# A nanobody against the side of a four-helix bundle

The surface this nanobody covers lies along two helices and an adjoining loop of a four-helix bundle protein from Bacteroidota. It mixes amide and charged side chains with hydrophobic ones.

Target sequence: MHNYKELKIWKKSMDLVENIFQLIANFPDSEKYGLIYQIKRSAISVPSNIAEGAGRNSNKDFSRFLSISKGSLNELNTQLIISYRLNFIDSKVLDQLDDTINEIHKMIYKFNQSLDFK

Starting nanobody: QLQLQESGPGLVKPSETLSLTCTVSGGSVSELGAYWGWIRQPPGKGLEWIGHILGVSLTYYNPSLENRVTISVDTSKNQFSLKLSSVTAADTAVYYCARSYRRNGDTAGADVRGQGTLVTVSS

Predicted complex (target, then binder):
Amino acid sequence: MHNYKELKIWKKSMDLVENIFQLIANFPDSEKYGLIYQIKRSAISVPSNIAEGAGRNSNKDFSRFLSISKGSLNELNTQLIISYRLNFIDSKVLDQLDDTINEIHKMIYKFNQSLDFK
Amino acid sequence: QLQLQESGPGLVKPSETLSLTCTVSGGSVSELGAYWGWIRQPPGKGLEWIGHILGVSLTYYNPSLENRVTISVDTSKNQFSLKLSSVTAADTAVYYCARSYRRNGDTAGADVRGQGTLVTVSS
Repeated sequence: MHNYKELKIWKKSMDLVENIFQLIANFPDSEKYGLIYQIKRSAISVPSNIAEGAGRNSNKDFSRFLSISKGSLNELNTQLIISYRLNFIDSKVLDQLDDTINEIHKMIYKFNQSLDFK
Repeated sequence: QLQLQESGPGLVKPSETLSLTCTVSGGSVSELGAYWGWIRQPPGKGLEWIGHILGVSLTYYNPSLENRVTISVDTSKNQFSLKLSSVTAADTAVYYCARSYRRNGDTAGADVRGQGTLVTVSS
């Protein structure tokens, strides 16, 4: 059993959510129900699915939820690239967030490998 | 009422790291949309924006300083900090911490500023 609050992938994903919410607070109100809404959903989904998987009874189920978190990271990354192309964020912010997203991908991969207790 | 207070050594030796802390009271470093930053005024010169931080780790630095600057937040202490490495006499200045709601780095965007602290770089 995994205490999800102690997992590094969960902690890092929670930090990502905080950075995202801080960032989009400066986006145009015209995007409140469009791009902003979609970014919020994608960002929250990352740590939420890590926590959901940690509550499952099997490592196979945990791995399925980790795959959902990875999908949400890719969705978020795409939405951040859209934000950059629309001039809502600059390249320095995009690069920092891309580095964070890539790090979480690597951490999920390594953690998922550890779930295989042959 | 939001107040900002700088703290740290007033004298730093050349080649060492300048380290300052800003304590926030009457508000939170976690305030949504707020940028927490540092500006400085060398003797006889104008204000120079150093950098600021949004959220946990989204940093913006003055390109002229970016290789030597680190700004970080400690939410548990309601503080943020500046580290400026490899200092020289040119880094002698009055240093101010500040809050801004502008992403663009400038000194005019600071709506709250600390009283300032003199840091002298000398042997």

Numbering runs sequentially along each chain, not by an antibody scheme. Every structure and change in binding here is computed rather than measured. Each mutant of the nanobody is made from, and compared with, the baseline, meaning the best design so far.

## CDR2 and the neighbouring loops

What happens with phenylalanine in place of Tyr35 and glutamate in place of Ser57? The mutant is predicted to bind far more weakly. Tyr35 only grazes the target's Asn26, but Ser57 hydrogen-bonds to the target's Asn19 through both backbone and side chain. A longer, charged residue may spoil that fit, though no reliable pose emerges to show it.

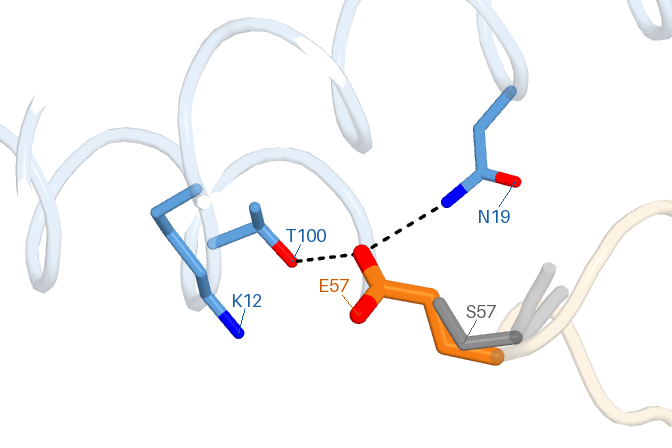
Glutamate in place of Ser57, with the old side chain gray, the new one orange, and target Lys12, Asn19 and Thr100 blue. Throughout, dashed lines are the polar contacts of just the one model drawn; only those that persist from model to model count as bonds in the text.

How about aspartate in place of Glu31 and asparagine in place of Leu58? This pair ranks far worse, with no dependable pose. Glu31 merely brushes target Gln22, whereas Leu58 rests against target Asn19 and Leu97. Asparagine is near leucine in size but polar, so it plausibly makes a poor partner for the target's leucine.

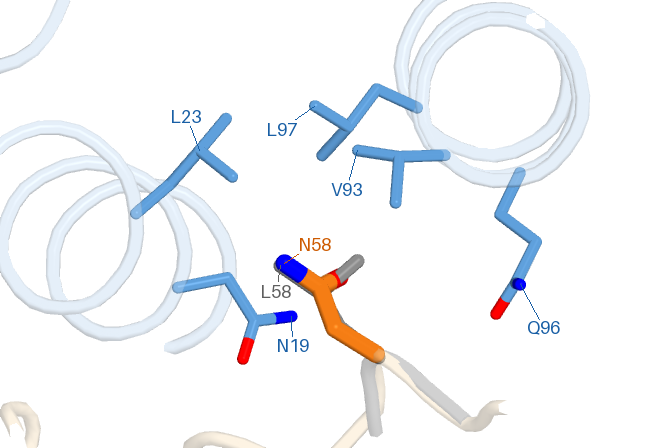
Asparagine in place of Leu58, overlaid on the baseline pose near target Asn19, Leu23 and Leu97.

And glycine in place of Leu58, with phenylalanine in place of Tyr60? The modelled interaction gets much weaker, and its geometry is uncertain. Phenylalanine keeps the ring that Tyr60 lays against target Asp90 and Val93. Glycine removes Leu58's entire side chain, making it the likelier cause.

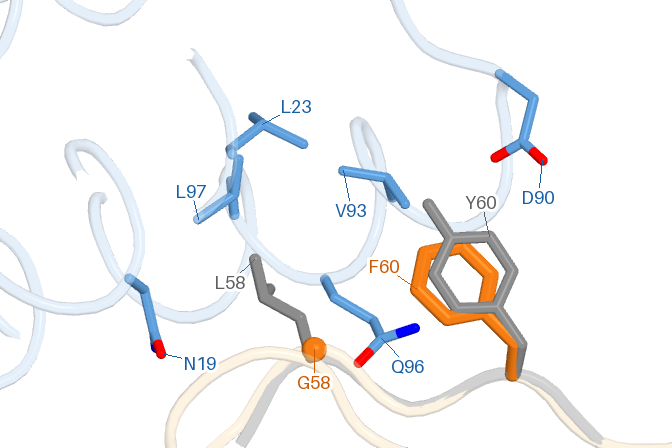
Glycine in place of Leu58 and phenylalanine in place of Tyr60, overlaid on the baseline pose near target Asp90, Val93 and Leu97.

What of valine in place of Leu32 and isoleucine in place of Leu58? They come out far behind in the prediction, without a settled pose. In the baseline, Leu32 leans on target Gln22 and Leu58 on target Asn19 and Leu97. Both replacements stay hydrophobic but branch nearer the backbone, suggesting that shape matters at one site or both.

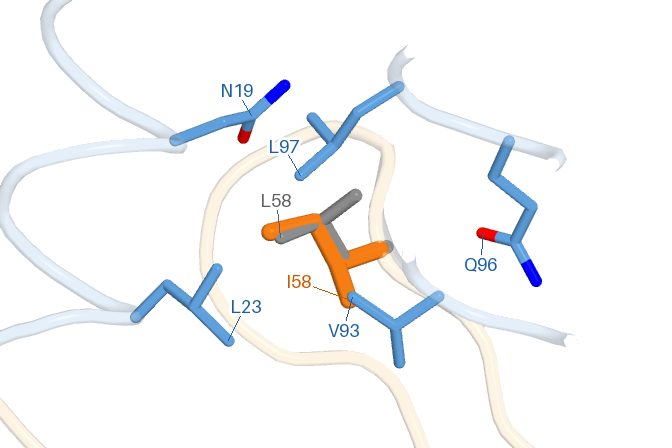
Isoleucine in place of Leu58, beside target Asn19, Leu23 and Leu97.

What follows from asparagine in place of Leu54 and leucine in place of Arg103? Predicted binding weakens sharply. Leu54 sits against target Gln22 and Leu23, while Arg103 touches target Ile89 and hydrogen-bonds to the backbone of target Phe88. The new contacts are uncertain, but the substitutions give up a nonpolar surface and a hydrogen-bond donor, and either could matter.

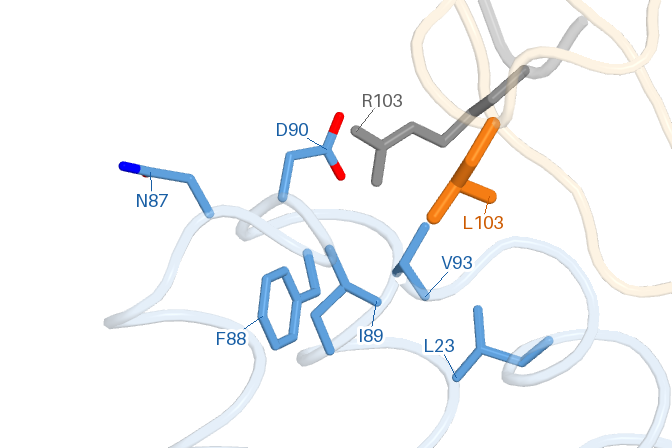
Leucine in place of Arg103, near target Phe88, Ile89 and Asp90.

How do histidine in place of Val56 and glutamate in place of Leu58 fare? They rank far worse and yield no trustworthy pose. Val56 lies against target Glu18, its backbone bonded to target Asn19. Histidine may crowd that spot, and glutamate would bring a charge beside the target's hydrophobic Leu97.

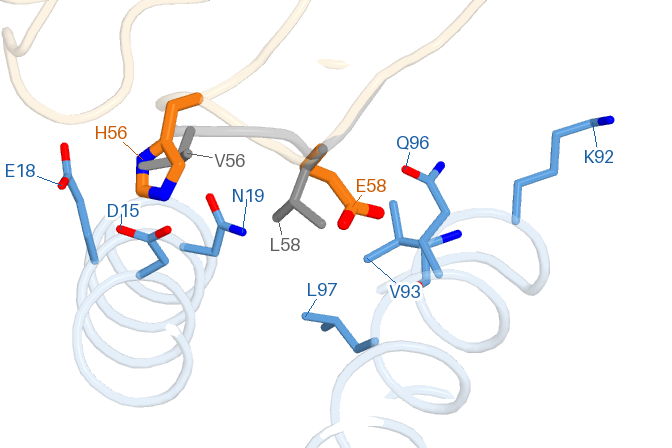
Histidine in place of Val56 and glutamate in place of Leu58, overlaid on the baseline pose near target Glu18, Asn19 and Leu97.

What if asparagine stands in place of both Leu32 and Val56? This is expected to hurt greatly, and the nanobody cannot be placed reliably. The original residues contact target Gln22 and Glu18. Although polar at their tips, those side chains have carbon stems that may prefer nonpolar neighbours.

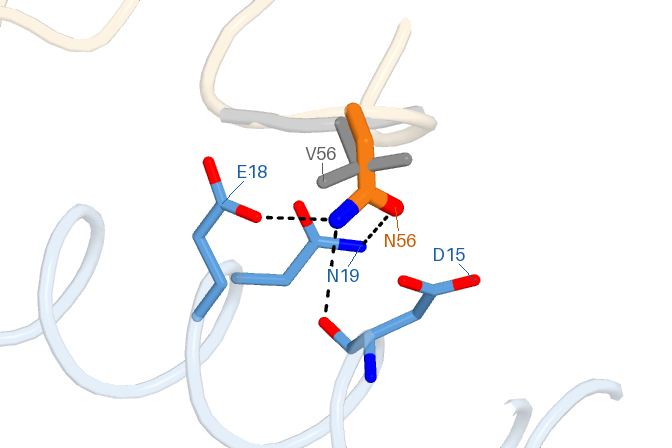
Asparagine in place of Val56, beside target Asp15, Glu18 and Asn19.

Where do histidine in place of Gly33 and valine in place of Arg103 land? Far behind in the prediction, with the pose unresolved. Gly33's backbone hydrogen-bonds to target Gln22, a close approach that a ring could obstruct. Valine, meanwhile, cannot supply arginine's side-chain bond to target Phe88.

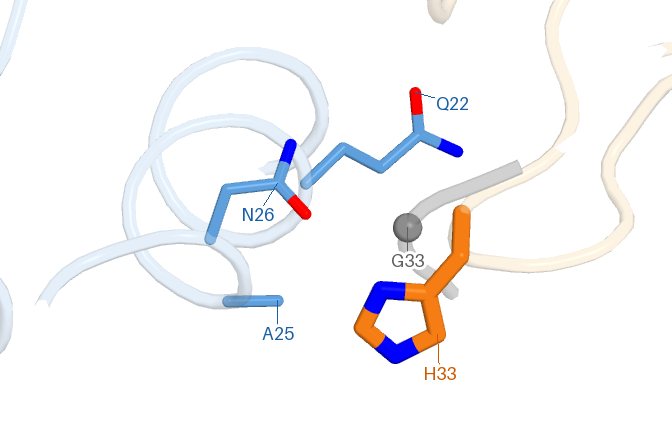
Histidine in place of Gly33, near target Gln22, Ala25 and Asn26.

What about asparagine in place of Leu58, now with histidine in place of Thr59? Much weaker binding is predicted, with no clear pose. Thr59 bonds to target Gln96 through its backbone, which histidine could also do, so suspicion falls again on the lost leucine.

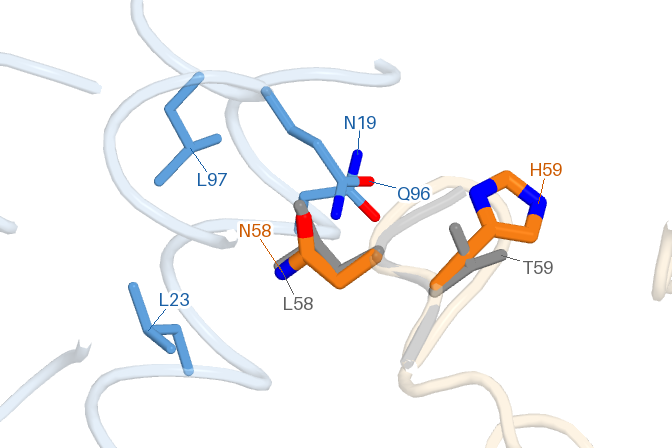
Asparagine in place of Leu58 and histidine in place of Thr59, overlaid on the baseline pose near target Asn19, Gln96 and Leu97.

## Around the helix bearing the target's Gln22

What do tyrosine in place of Ala34 and lysine in place of Arg102 bring? The mutant is predicted to bind more tightly, and both substitutions join the baseline. Position 34 only skims target Gln22 before and after, position 102 has no lasting contact, and the nanobody's Arg103 loses its contact with target Ile89. These contacts do not explain the gain.

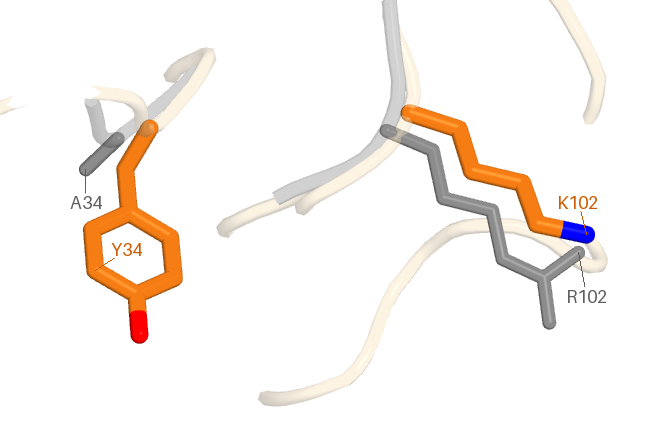
Tyrosine in place of Ala34 and lysine in place of Arg102, with no target residue near enough to draw.

How does this baseline take glutamine in place of Leu32 and tyrosine in place of Arg103? The modelled interaction becomes far weaker, leaving no reliable pose. Leu32 now rests on target Phe21 as well as Gln22, a setting that may suit an amide less well. Tyrosine may also forfeit Arg103's bond to the target's Phe88 backbone.

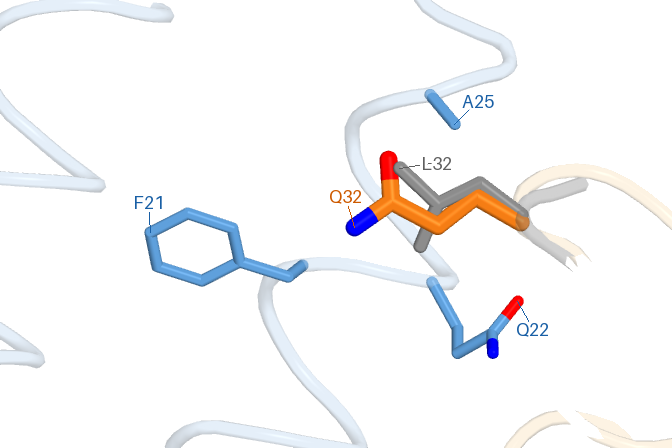
Glutamine in place of Leu32, beside target Phe21, Gln22 and Ala25.

And threonine in place of Gly33, with arginine in place of Val56? The mutant ranks far worse, and the nanobody shifts. Position 33 trades its backbone bond to target Gln22 for one to target Gln96 and meets target Lys92. Arg56 only brushes the helix, losing valine's backbone bond to target Asn19. The new contacts apparently fail to repay the displacement.

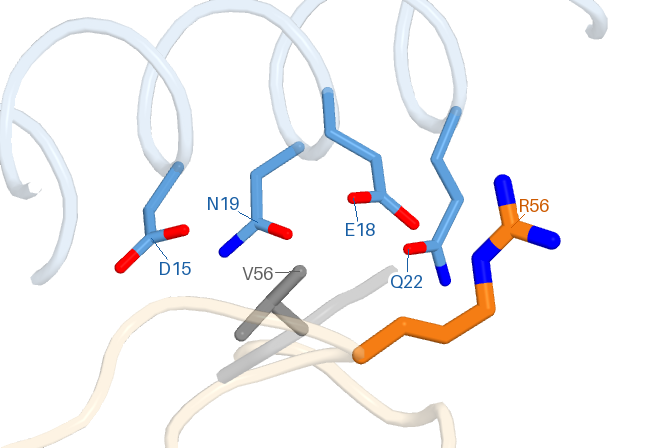
Arginine in place of Val56, near target Asp15, Glu18, Asn19 and Gln22.

What comes of isoleucine in place of Leu54 and lysine in place of Val56? Binding is predicted to be weaker. Lys56 keeps the backbone bond to target Asn19 and adds salt bridges to target Asp15 and Glu18. However, Ile54 no longer reaches target Leu23, and the nanobody's Arg103 loses its bond to target Phe88. Surface salt bridges compete with water and may be worth less than those losses.

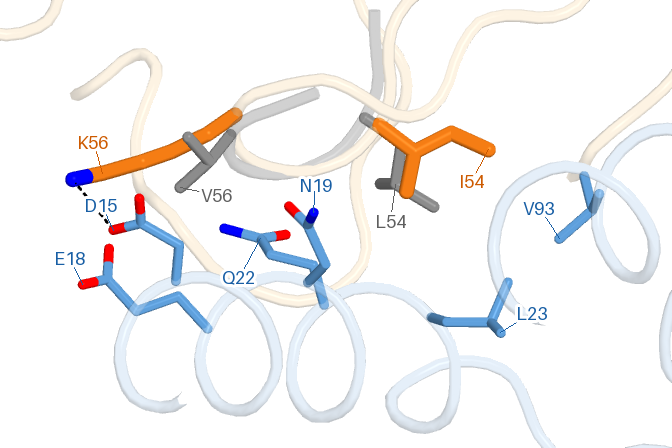
Isoleucine in place of Leu54 and lysine in place of Val56, with target Asp15, Glu18, Gln22 and Leu23.

What about threonine in place of Ser30 and lysine in place of Gly33? They fall far behind in the prediction, with no convincing pose. Both original residues bond to target Gln22 through their backbones. Threonine adds just a methyl group, so the long lysine seems the likelier obstacle.

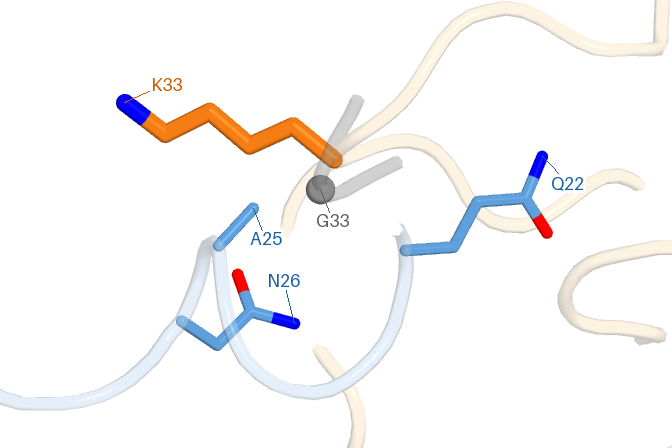
Lysine in place of Gly33, near target Gln22, Ala25 and Asn26.

## Around the helix bearing the target's Lys92

How do asparagines in place of Tyr60 and Gly105 fare? They come out ahead in the prediction, and both are carried forward. Tyr60's contact with target Val93 gives way to a hydrogen bond from Asn60 to target Lys92, whose amino group suits an amide oxygen. Position 105 has no steady contact either way, though it could contribute indirectly.

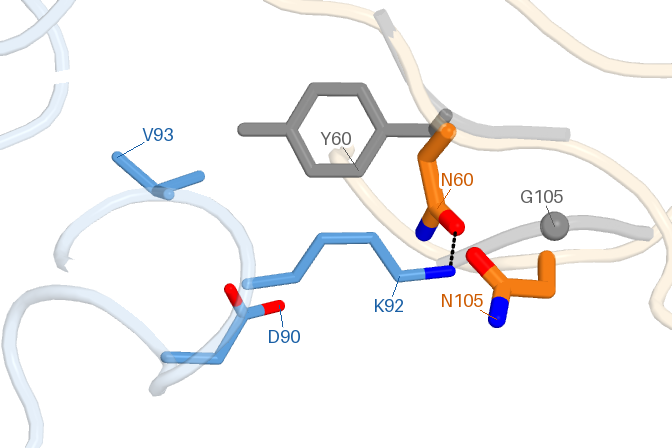
Asparagines in place of Tyr60 and Gly105, with target Asp90, Lys92 and Val93.

What happens with tryptophan in place of Thr59 and arginine in place of Tyr101? The modelled interaction gets stronger, making this the new baseline. Trp59 keeps the backbone bond to target Gln96 and adds a broad side chain against target Lys92. Where Tyr101 grazed target Ala25 and Asn26, Arg101 hydrogen-bonds to the latter. The nanobody's Arg103 gains a salt bridge to target Asp90 and contact with target Val93, while its Val56 leaves target Asp15. Neither substitution can be credited alone.

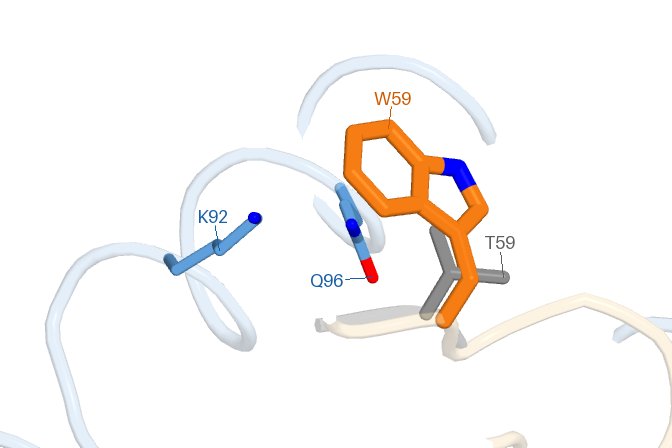
Tryptophan in place of Thr59, beside target Lys92 and Gln96.

What of valine in place of Leu32 and phenylalanine in place of Leu58? The pair is expected to hurt badly, and no dependable pose is found. Valine may fall short of target Phe21 and Gln22, while phenylalanine may overfill leucine's space beside target Asn19 and Leu97.

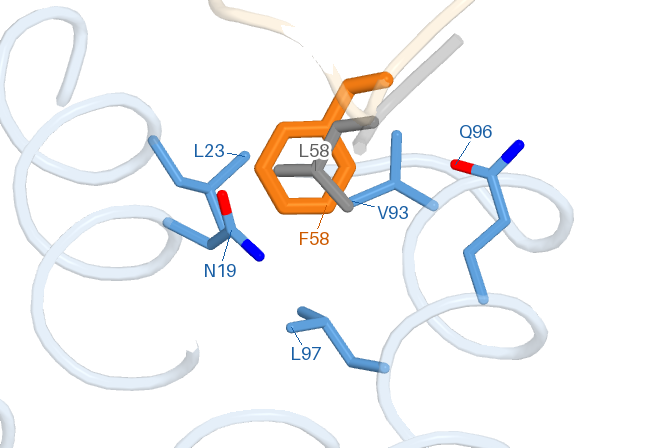
Phenylalanine in place of Leu58, near target Asn19, Leu23 and Leu97.

## The whole interface

The best design carries Tyr34, Trp59, Asn60, Arg101, Lys102 and Asn105. It ranks far better than the start, and its interface is predicted with moderate confidence.

Its sequence: QLQLQESGPGLVKPSETLSLTCTVSGGSVSELGYYWGWIRQPPGKGLEWIGHILGVSLWNYNPSLENRVTISVDTSKNQFSLKLSSVTAADTAVYYCARSRKRNNDTAGADVRGQGTLVTVSS

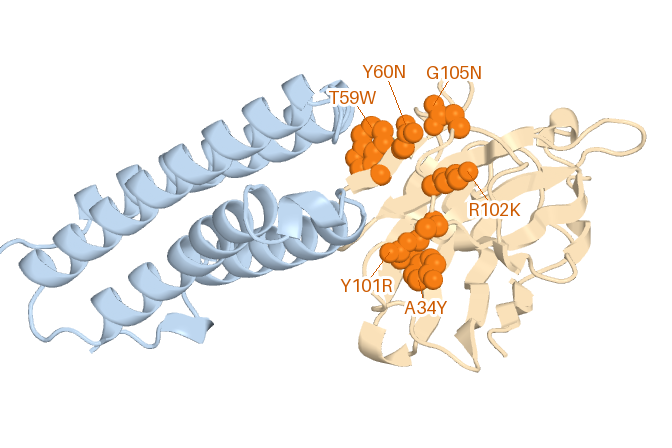
The final complex, with the target pale blue, the nanobody pale orange and side chains that differ from the start as orange spheres.

So what does this target want? The predictions favor nanobody backbone held close to the target's amides: Ser30 and Gly33 bond to target Gln22, Val56 and Ser57 to target Asn19, and Trp59 to target Gln96. Around those bonds, they favor keeping the nanobody's leucines at 32, 54 and 58, glycine at 33, valine at 56 and serine at 57.

The target's Lys92 is met by a large aromatic at nanobody position 59, a small amide at 60 and a salt bridge from framework Glu66. Arginines at 101 and 103 reach target Asn26 and Asp90, respectively.

The predictions argue against bulk at nanobody position 33, long or polar residues at 56, and replacing the leucines even with similar side chains. Because every substitution came with a partner, these preferences remain inferences, best supported at Leu58 and Leu32, where every mutant that altered them ranks far worse.